Antibody variants against a Pseudonocardia core-binding domain protein

The target is a core-binding (CB) domain-containing protein from Pseudonocardia.

Target sequence: MEPQPVTEDPAGPADGVTNRLEPYVAWLATQIGDEATRRRYREVAEAFLRFSAADRGAPGTRGQRFVVAHRDRAAPETTRAAMDRLVEYDAVVRCTLPFDT

Starting antibody Fv, numbered sequentially along each chain: VH: QVQLVQSGAEVKKPGASVKVSCKGSGYNFNAYHIHWVRQAPGQRLEWIGEINPLFVFTKYNQKFKGRVTLTVDISASTAYMELSSLRSEDTAVYYCARLLLLRRPSGDSDIWGQGTLVTVSS VL: DVVMTQSPLSLPVTPGEPASISCRSSQSLLQGNGINALNWYLQKPGQSPQLLIYGASNRFSGVPDRFSGSGSGTDFTLKISRVEAEDVGVYYCMQALHSPLTFGQGTKVEIK

Co-folded model of the target and the binder:
């Protein structure tokens, strides 16, 4: 019944972002049945990680600055929806929301 | 196997900064928050903040706002806490921890580093 | 900040006898799902804290069954049914619902 810890893979062939997101992608598969939606949310998460690696602004506004910066790739509403899932996942792994609430 | 190992003791002067490292091993480092907690001599434990290593989401105790920065190096499975503008009252043992805060289906382990003594003296 | 108040602050005990530690929170720790966000830790001399009880009443893996936690909302209790020499140290409650996370003052348990 209990999930197994994710085994850490060797460094990835590109920038390692795909490997870092494996736990989040696994969680998305438990939450969202639609594969196209999961792919969109994964792509937003990848873009957010790359944005975050280059970002030098104040931490409290990073999410909003990303939504603005990403608007040429996706509408802000779509990007915010994906980011809401990241925030939800963060609360789950922090153990501040019960699993399957 | 599953452990958090911290950098060694530091002696600093007031006004300086200190950066304490916390290396995780035996588990998927980016799947869990790392918390930072300190304990001044004879005092209670005091939460400093936490970081999600995957998305670099941070939360800070407002008491330390502006002086503490939490970061990670995912490729090294290492978290860092930097505390700036040090004062004598910042003398404490600093711990990193993977905390079990609420029941989860997986039954995650609670793990603490060994602690790092930071002494601030003039 | 949520204030956590422990009682007593010093608890000398005779080996083999029970001990009881109270923890009171300035705000409710009860979530809508019925889970209380309250942990108990023991810090033995010279060591890092170690988790004893999570969610007010659940023993962490490897913790002896002489330790039990109870309570809900704002009032919580840790009991040791039969204190042993290895149980000496400082016991802390911590609330995990409200930011920042906050600890009680500690209760020093020692053998008299």
């Amino acid at each position: 019944m209990e999930p197994q810890p994710v085994t850490e893979d060797p460094a990835g062939p590109a920038d390692g972002v795909t490997n870092r997101l494996e736990p989040y992608v696994a969680w998305l598969a438990t939450q969202i049945g639609d594969e196209a939606t999961r792919r969109r949310y994964r792509e937003v998460a990848e873009a957010f990680l790359r944005f975050s690696a280059a970002d030098r602004g104040a931490p409290g506004t990073r999410g909003q600055r990303f939504v603005v910066a990403h608007r040429d790739r996706a509408a802000p509403e779509t990007t915010r929806a994906a980011m809401d899932r990241l925030v939800e996942y963060d609360a789950v792994v922090r153990c501040t929301l019960p699993f399957d609430t | 196997q599953v452990q958090l190992v911290q950098s060694g003791a530091e002696v600093k002067k007031p006004g300086a900064s200190v950066k304490v490292s916390c290396k995780g091993s035996g588990y998927n480092f980016n799947a869990y928050h790392i918390h930072w907690v300190r304990q001044a001599p004879g005092q209670r434990l005091e939460w400093i903040g936490e970081i999600n290593p995957l998305f670099v989401f941070t939360k800070y105790n407002q008491k330390f706002k502006g002086r503490v920065t939490l970061t990670v190096d995912i490729s090294a499975s290492t978290a860092y806490m930097e505390l700036s503008s040090l004062r004598s009252e910042d003398t404490a043992v600093y711990y990193c921890a993977r905390l079990l805060l609420l029941r989860r289906p997986s039954g995650d382990s609670d793990i603490w580093g060994q602690g790092t003594l930071v002494t601030v003296s003039s | 900040d949520v204030v956590m108040t422990q009682s007593p602050l010093s608890l000398p005990v005779t080996p083999g006898e029970p001990a009881s530690i109270s923890c009171r929170s300035s705000q409710s720790l009860l979530q809508g799902n019925g889970i209380n966000a309250l942990n108990w830790y023991l810090q033995k001399p010279g060591q890092s804290p170690q988790l004893l009880i999570y969610g007010a009443s659940n023993r962490f893996s490897g913790v002896p069954d002489r330790f039990s936690g109870s309570g809900s909302g704002t009032d919580f209790t840790l009991k040791i049914s039969r204190v042993e020499a290895e149980d000496v140290g400082v016991y802390y409650c911590m609330q995990a619902l409200h930011s920042p996370l906050t600890f009680g003052q500690g209760t020093k348990v020692e053998i008299k």

All structures and effects described here are computed predictions, and none has been confirmed by experiment.

The first variant carries heavy-chain N28D, and its predicted binding outlook is negative. Asn28, in CDR-H1, only grazes target Pro23. Aspartate has nearly the same shape but adds a negative charge, and with it the antibody cannot be placed reliably on the target. So faint an original contact does not explain the loss. The starting sequence remains the working design.

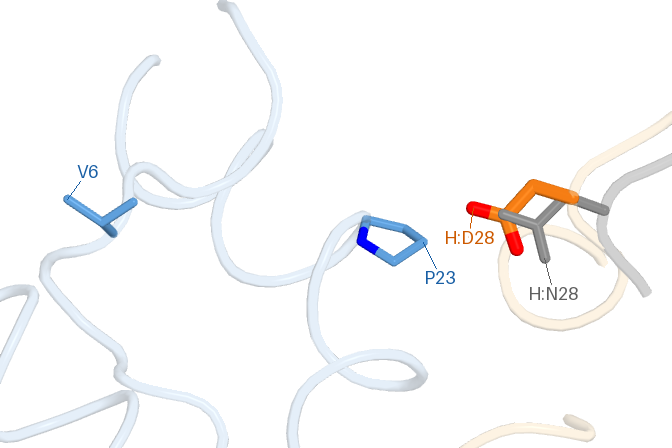
Heavy-chain N28D is shown near target Val6 and Pro23, with the old side chain gray, the new one orange and target residues blue. The close-ups each come from a single predicted structure, whose polar contacts are dashed; some don't hold up in repeat predictions, and the text doesn't count them.

When it comes to heavy-chain K59W, predicted binding gets far worse. Lys59, in CDR-H2, lies close to target Arg94, an apparently unfavorable pairing of positive charges. Tryptophan removes that pairing, yet leaves no dependable model of the complex. Its large, rigid ring may not fit where a flexible lysine does, and Lys59 stays.

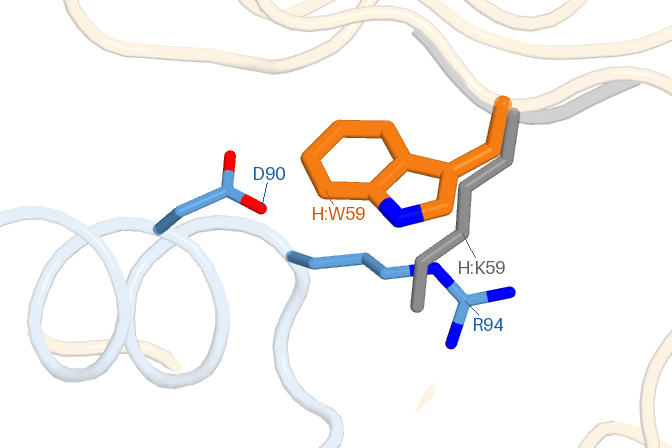
Heavy-chain K59W is overlaid on the earlier design's pose beside target Asp90 and Arg94.

Following heavy-chain N52K, the target is expected to be bound far less well than by the working design. Asn52, in CDR-H2, rests against target Asp90 and forms a hydrogen bond with it. Lysine could in principle pair with that aspartate, but the variant has no clear binding orientation. The site probably needs a short polar side chain more than an opposite charge.

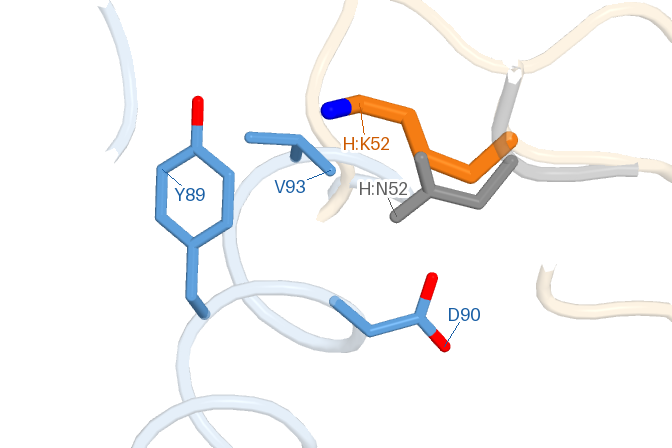
Heavy-chain N52K is overlaid on the earlier design's pose beside target Tyr89, Asp90 and Val93.

For heavy-chain R104F, the computed binding outlook is negative. Arg104, in CDR-H3, lies against target Cys95. Phenylalanine might seem a good neighbor for a fairly nonpolar cysteine, but the resulting complex is too uncertain to assign contacts. The arginine's charge or flexibility may matter to the loop, and it is retained.

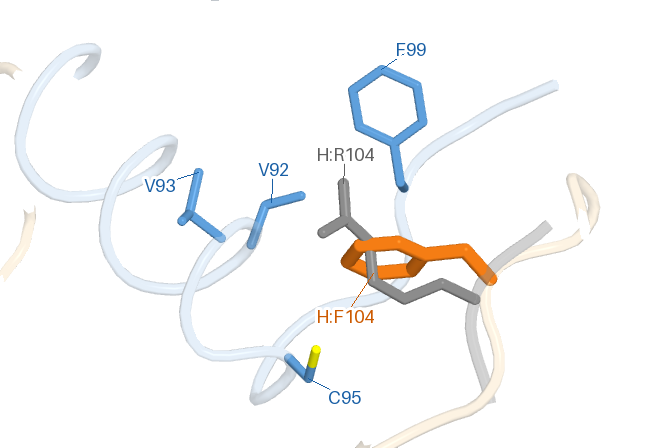
Heavy-chain R104F is shown with target Val92, Val93, Cys95 and Phe99.

With heavy-chain A31G, predicted binding stays about where it was. The methyl group of Ala31, in CDR-H1, sits against target Pro23, whereas glycine only brushes target Pro23, Tyr89 and Val93. That small packing contact appears to contribute little, and the mutation is not carried forward.

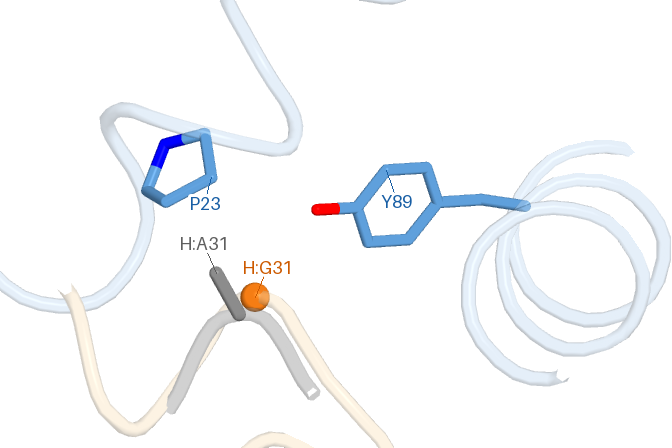
Heavy-chain A31G is shown with target Pro23 and Tyr89.

Following heavy-chain N30D together with light-chain S99L, the target is predicted to be bound better than by the working design. In CDR-H1, Asn30 hydrogen-bonds to the backbone of target Arg20; Asp30 instead packs against that arginine and forms a salt bridge with it. In CDR-L3, Ser99 has no consistent contact, while the larger Leu99 reaches target Arg94, whose hydrocarbon stem can suit a nonpolar neighbor.

The antibody also shifts on the target. Heavy-chain Leu54 trades target Leu21 for Leu49, and heavy-chain Phe57 gains target Val87. Heavy-chain Ala31 and Ile74 leave target Pro23 and Arg20, respectively, and heavy-chain Glu50 approaches the like charge of target Asp90. The salt bridge and new packing plausibly outweigh these costs, but neither mutation can be credited alone. Both enter the working design.

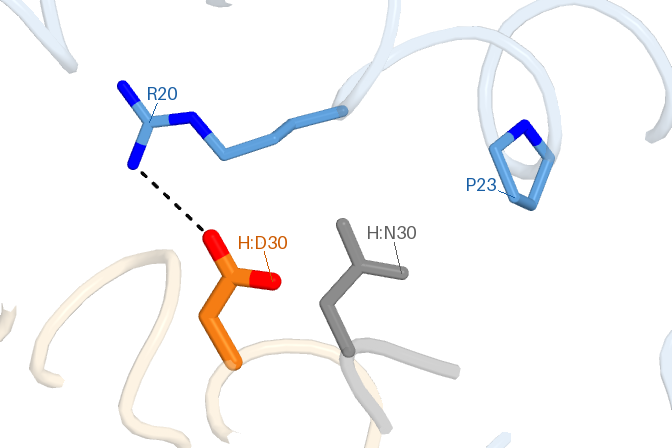
Heavy-chain N30D is shown with target Arg20 and Pro23.

Heavy-chain F55E has a strongly negative predicted outlook. Phe55, in CDR-H2, nestles among target Leu21, Phe48, Leu49, Leu86 and Tyr89, while its backbone hydrogen-bonds to target Arg62. With glutamate, no convincing complex emerges. The likely reason is that the ring's packing is lost and a charge is offered to a hydrophobic pocket, where shedding water would be costly.

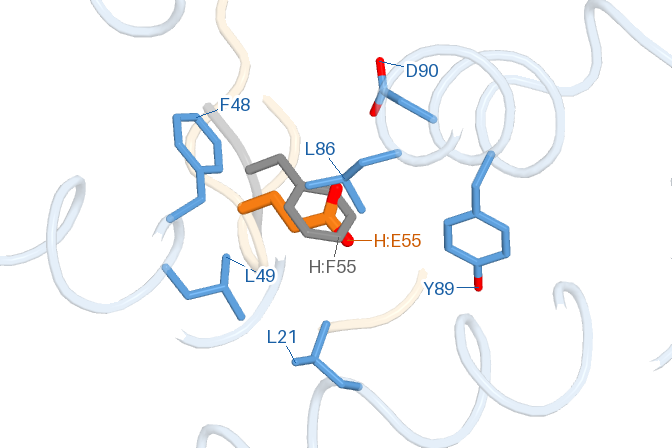
Heavy-chain F55E is shown among target Leu21, Phe48, Leu49, Leu86, Tyr89 and Asp90.

As for light-chain L99I, computed binding is about unchanged. Leucine packs against target Arg94, while isoleucine, which branches closer to the backbone, only skims it. Meanwhile, heavy-chain Leu101 gains contact with target Cys95, and heavy-chain Glu50 is no longer close to target Asp90. These small changes may offset one another. The working design keeps Leu99.

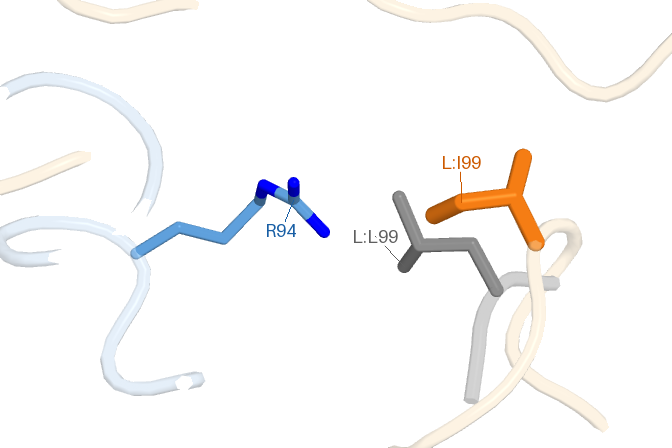
Light-chain L99I is shown beside target Arg94.

After light-chain H98Q, the target is expected to be bound far better than by the working design. Neither histidine nor glutamine at this CDR-L3 position makes a persistent contact with the target, so the contacts do not explain the large gain. An indirect effect on the loop, which also carries light-chain Leu99, is one possibility. Gln98 is carried forward.

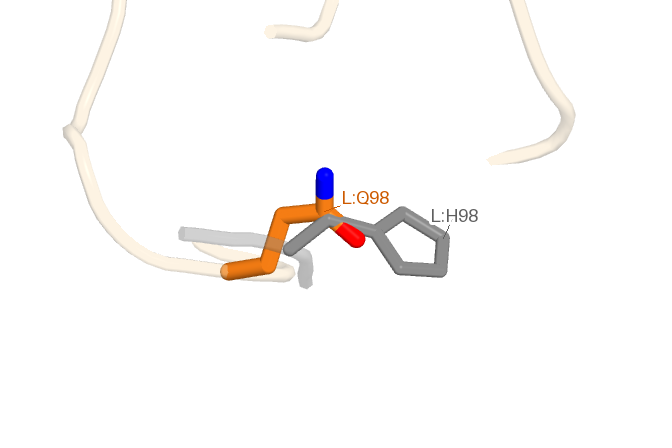
Light-chain H98Q is shown with no target residue close enough to be drawn.

The modelled binding outlook for heavy-chain L54A is strongly negative. Leu54, in CDR-H2, lies against target Arg20 and Leu49, bordering the pocket that holds heavy-chain Phe55. Trimming it to alanine leaves the antibody's placement uncertain. A methyl group is probably too short to cover this surface, suggesting that nonpolar character needs sufficient reach to be useful. Leu54 stays.

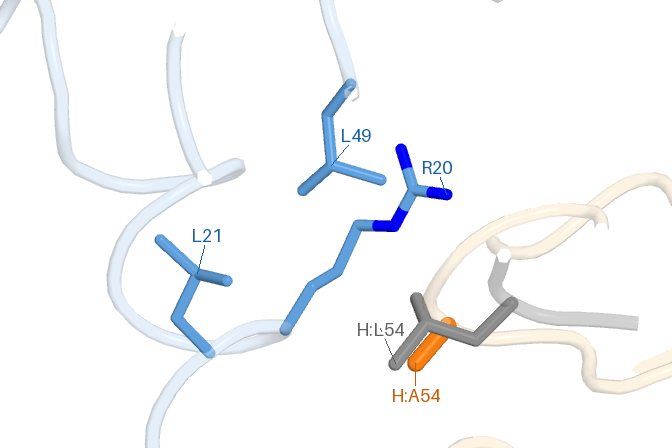
Heavy-chain L54A is shown with target Arg20, Leu21 and Leu49.

When it comes to light-chain Q31A, predicted binding gets better. Gln31, in CDR-L1, has no stable contact with the target, and alanine makes none either. The smaller side chain might help the loop settle, but no direct interaction accounts for the improvement. Light-chain Ala31 joins the working design.

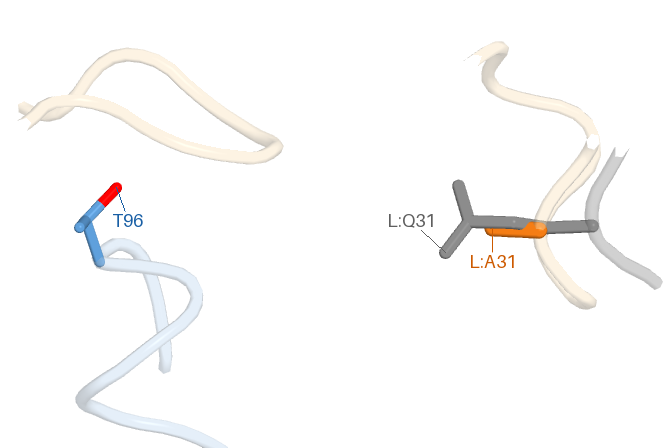
Light-chain Q31A is shown with target Thr96.

Following heavy-chain F55T and S106D together, the target is predicted to be bound far less well than by the working design. Phe55 fills the target's hydrophobic pocket, whereas Ser106, in CDR-H3, only grazes target Asp100. The variant yields no trustworthy arrangement of the partners. Threonine is probably too small and polar for the pocket, and the new aspartate could repel target Asp100, but the two effects cannot be separated. Neither mutation is kept.

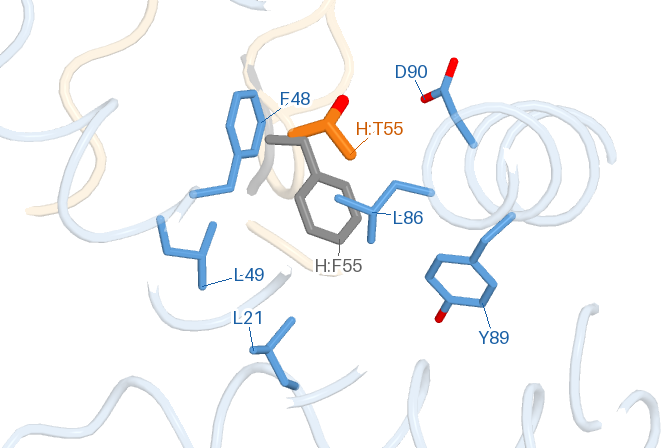
Heavy-chain F55T is overlaid on the earlier design's pose among target Leu21, Phe48, Leu49, Leu86 and Tyr89.

For heavy-chain V56G combined with P105I, the predicted outlook is negative. The backbone of Val56, in CDR-H2, hydrogen-bonds to target Arg62. Gly56 hardly meets that arginine, and neighboring heavy-chain Phe55 loses its own backbone bond to it. In CDR-H3, Pro105 rests on target Leu97, whereas Ile105 finds no lasting contact. Adding glycine and removing proline both tend to loosen a loop, so either may contribute. Both mutations are set aside.

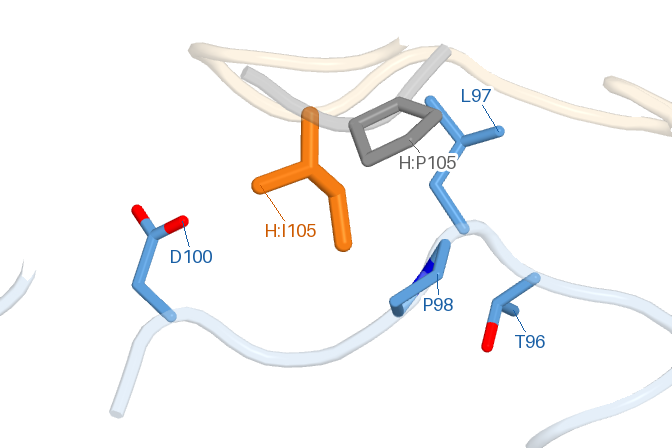
Heavy-chain P105I is shown with target Thr96, Leu97, Pro98 and Asp100.

With heavy-chain F57K, computed binding gets far worse. Phe57, in CDR-H2, spreads over target Phe48, Leu86, Val87 and Asp90, while the lysine variant has no well-defined bound position. As at heavy-chain position 52, a positive charge offered near target Asp90 does not make up for what is removed. This mostly nonpolar patch seems to prefer the broad ring, which is retained.

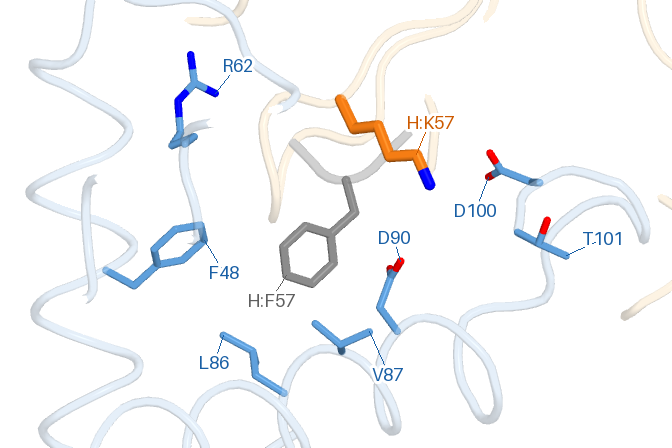
Heavy-chain F57K is shown with target Phe48, Arg62, Leu86, Val87 and Asp90.

After heavy-chain R103H, the target is expected to be bound about as well as by the working design. Arg103, in CDR-H3, lightly touches target Cys95 and Thr96, and histidine makes similarly faint contact with target Cys95 and Leu97. The antibody shifts and heavy-chain Leu102 gains packing against target Leu97, without a clear net benefit. Position 103 appears peripheral, and the arginine stays.

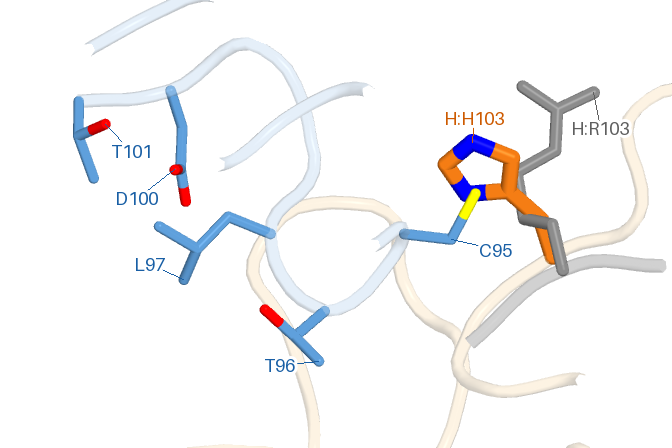
Heavy-chain R103H is shown with target Cys95, Thr96, Leu97, Asp100 and Thr101.

The predicted binding outlook for heavy-chain R104W is strongly negative. In the current working design, Arg104 no longer has a steady partner on the target, whereas tryptophan lies against target Thr96 and Leu97. The added contacts do not explain the loss. Since phenylalanine also fares worse here, the loop may need the arginine's charge or tolerate aromatic bulk poorly. The mutation is dropped.

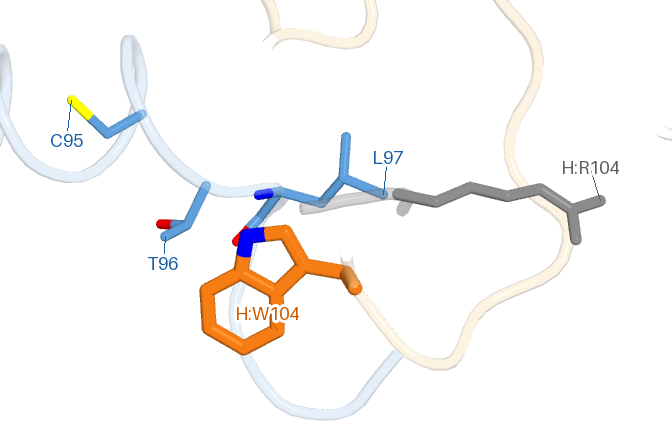
Heavy-chain R104W is shown with target Cys95, Thr96 and Leu97.

When it comes to heavy-chain F55I, predicted binding gets far worse. Isoleucine keeps contact with target Leu49 and Leu86 and adds Asp90, but gives up the ring's contacts with target Leu21, Phe48 and Tyr89. The backbone bond from heavy-chain Val56 to target Arg62 also disappears. Taken with the glutamate and threonine variants, this suggests that the pocket needs the size and flat shape of phenylalanine as well as its hydrophobicity. Phe55 stays.

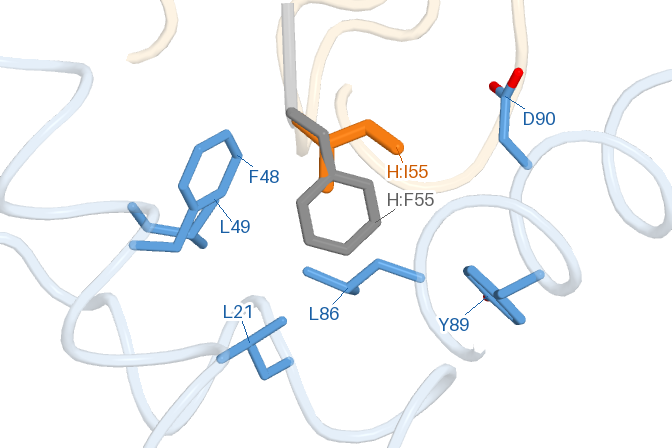
Heavy-chain F55I is shown among target Leu21, Phe48, Leu49, Leu86, Tyr89 and Asp90.

The best design of the series combines heavy-chain N30D with light-chain Q31A, H98Q and S99L. It is predicted to bind far better than the starting antibody, and its interface is modelled with confidence.

Final sequence: VH: QVQLVQSGAEVKKPGASVKVSCKGSGYNFDAYHIHWVRQAPGQRLEWIGEINPLFVFTKYNQKFKGRVTLTVDISASTAYMELSSLRSEDTAVYYCARLLLLRRPSGDSDIWGQGTLVTVSS VL: DVVMTQSPLSLPVTPGEPASISCRSSQSLLAGNGINALNWYLQKPGQSPQLLIYGASNRFSGVPDRFSGSGSGTDFTLKISRVEAEDVGVYYCMQALQLPLTFGQGTKVEIK

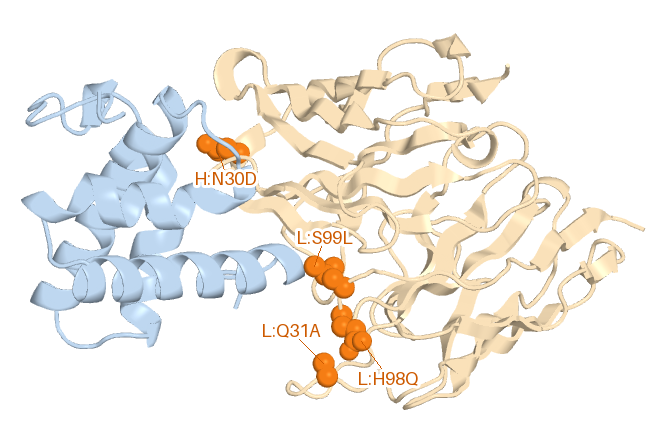
The final complex is shown with the target pale blue, the antibody pale orange and side chains that differ from the start as orange spheres.

Against this target, the predictions favor an interface built around hydrophobic side chains in CDR-H2. Heavy-chain Phe55 fills the pocket formed by target Leu21, Phe48, Leu49, Leu86 and Tyr89. It is flanked by a leucine at heavy-chain position 54 and another aromatic ring at 57, while the backbone of heavy-chain residues 55 and 56 hydrogen-bonds to target Arg62.

Around this core, the favored design matches the target's charged helical residues. Heavy-chain Asn52 and His33 hydrogen-bond to target Asp90, and heavy-chain Asp30 and Glu50 form salt bridges with target Arg20 and Arg94, respectively. Heavy-chain Leu101 and light-chain Leu99 also pack against target Arg94, with isoleucine serving about as well at 99. Heavy-chain Leu102 and Pro105 cover target Cys95 and Leu97. Several of these contacts are never varied alone, so their individual worth is uncertain. Away from direct contact, the predictions favor glutamine at light-chain 98 and alanine at light-chain 31.

In the heavy chain, the predictions argue against shrinking or charging the hydrophobic core, and against lysine at 52, tryptophan at 59, aspartate at 28, aromatic rings at 104, and glycine at 56 paired with isoleucine at 105. They appear to reward side chains that fit their site more than those that simply add a contact or an opposite charge.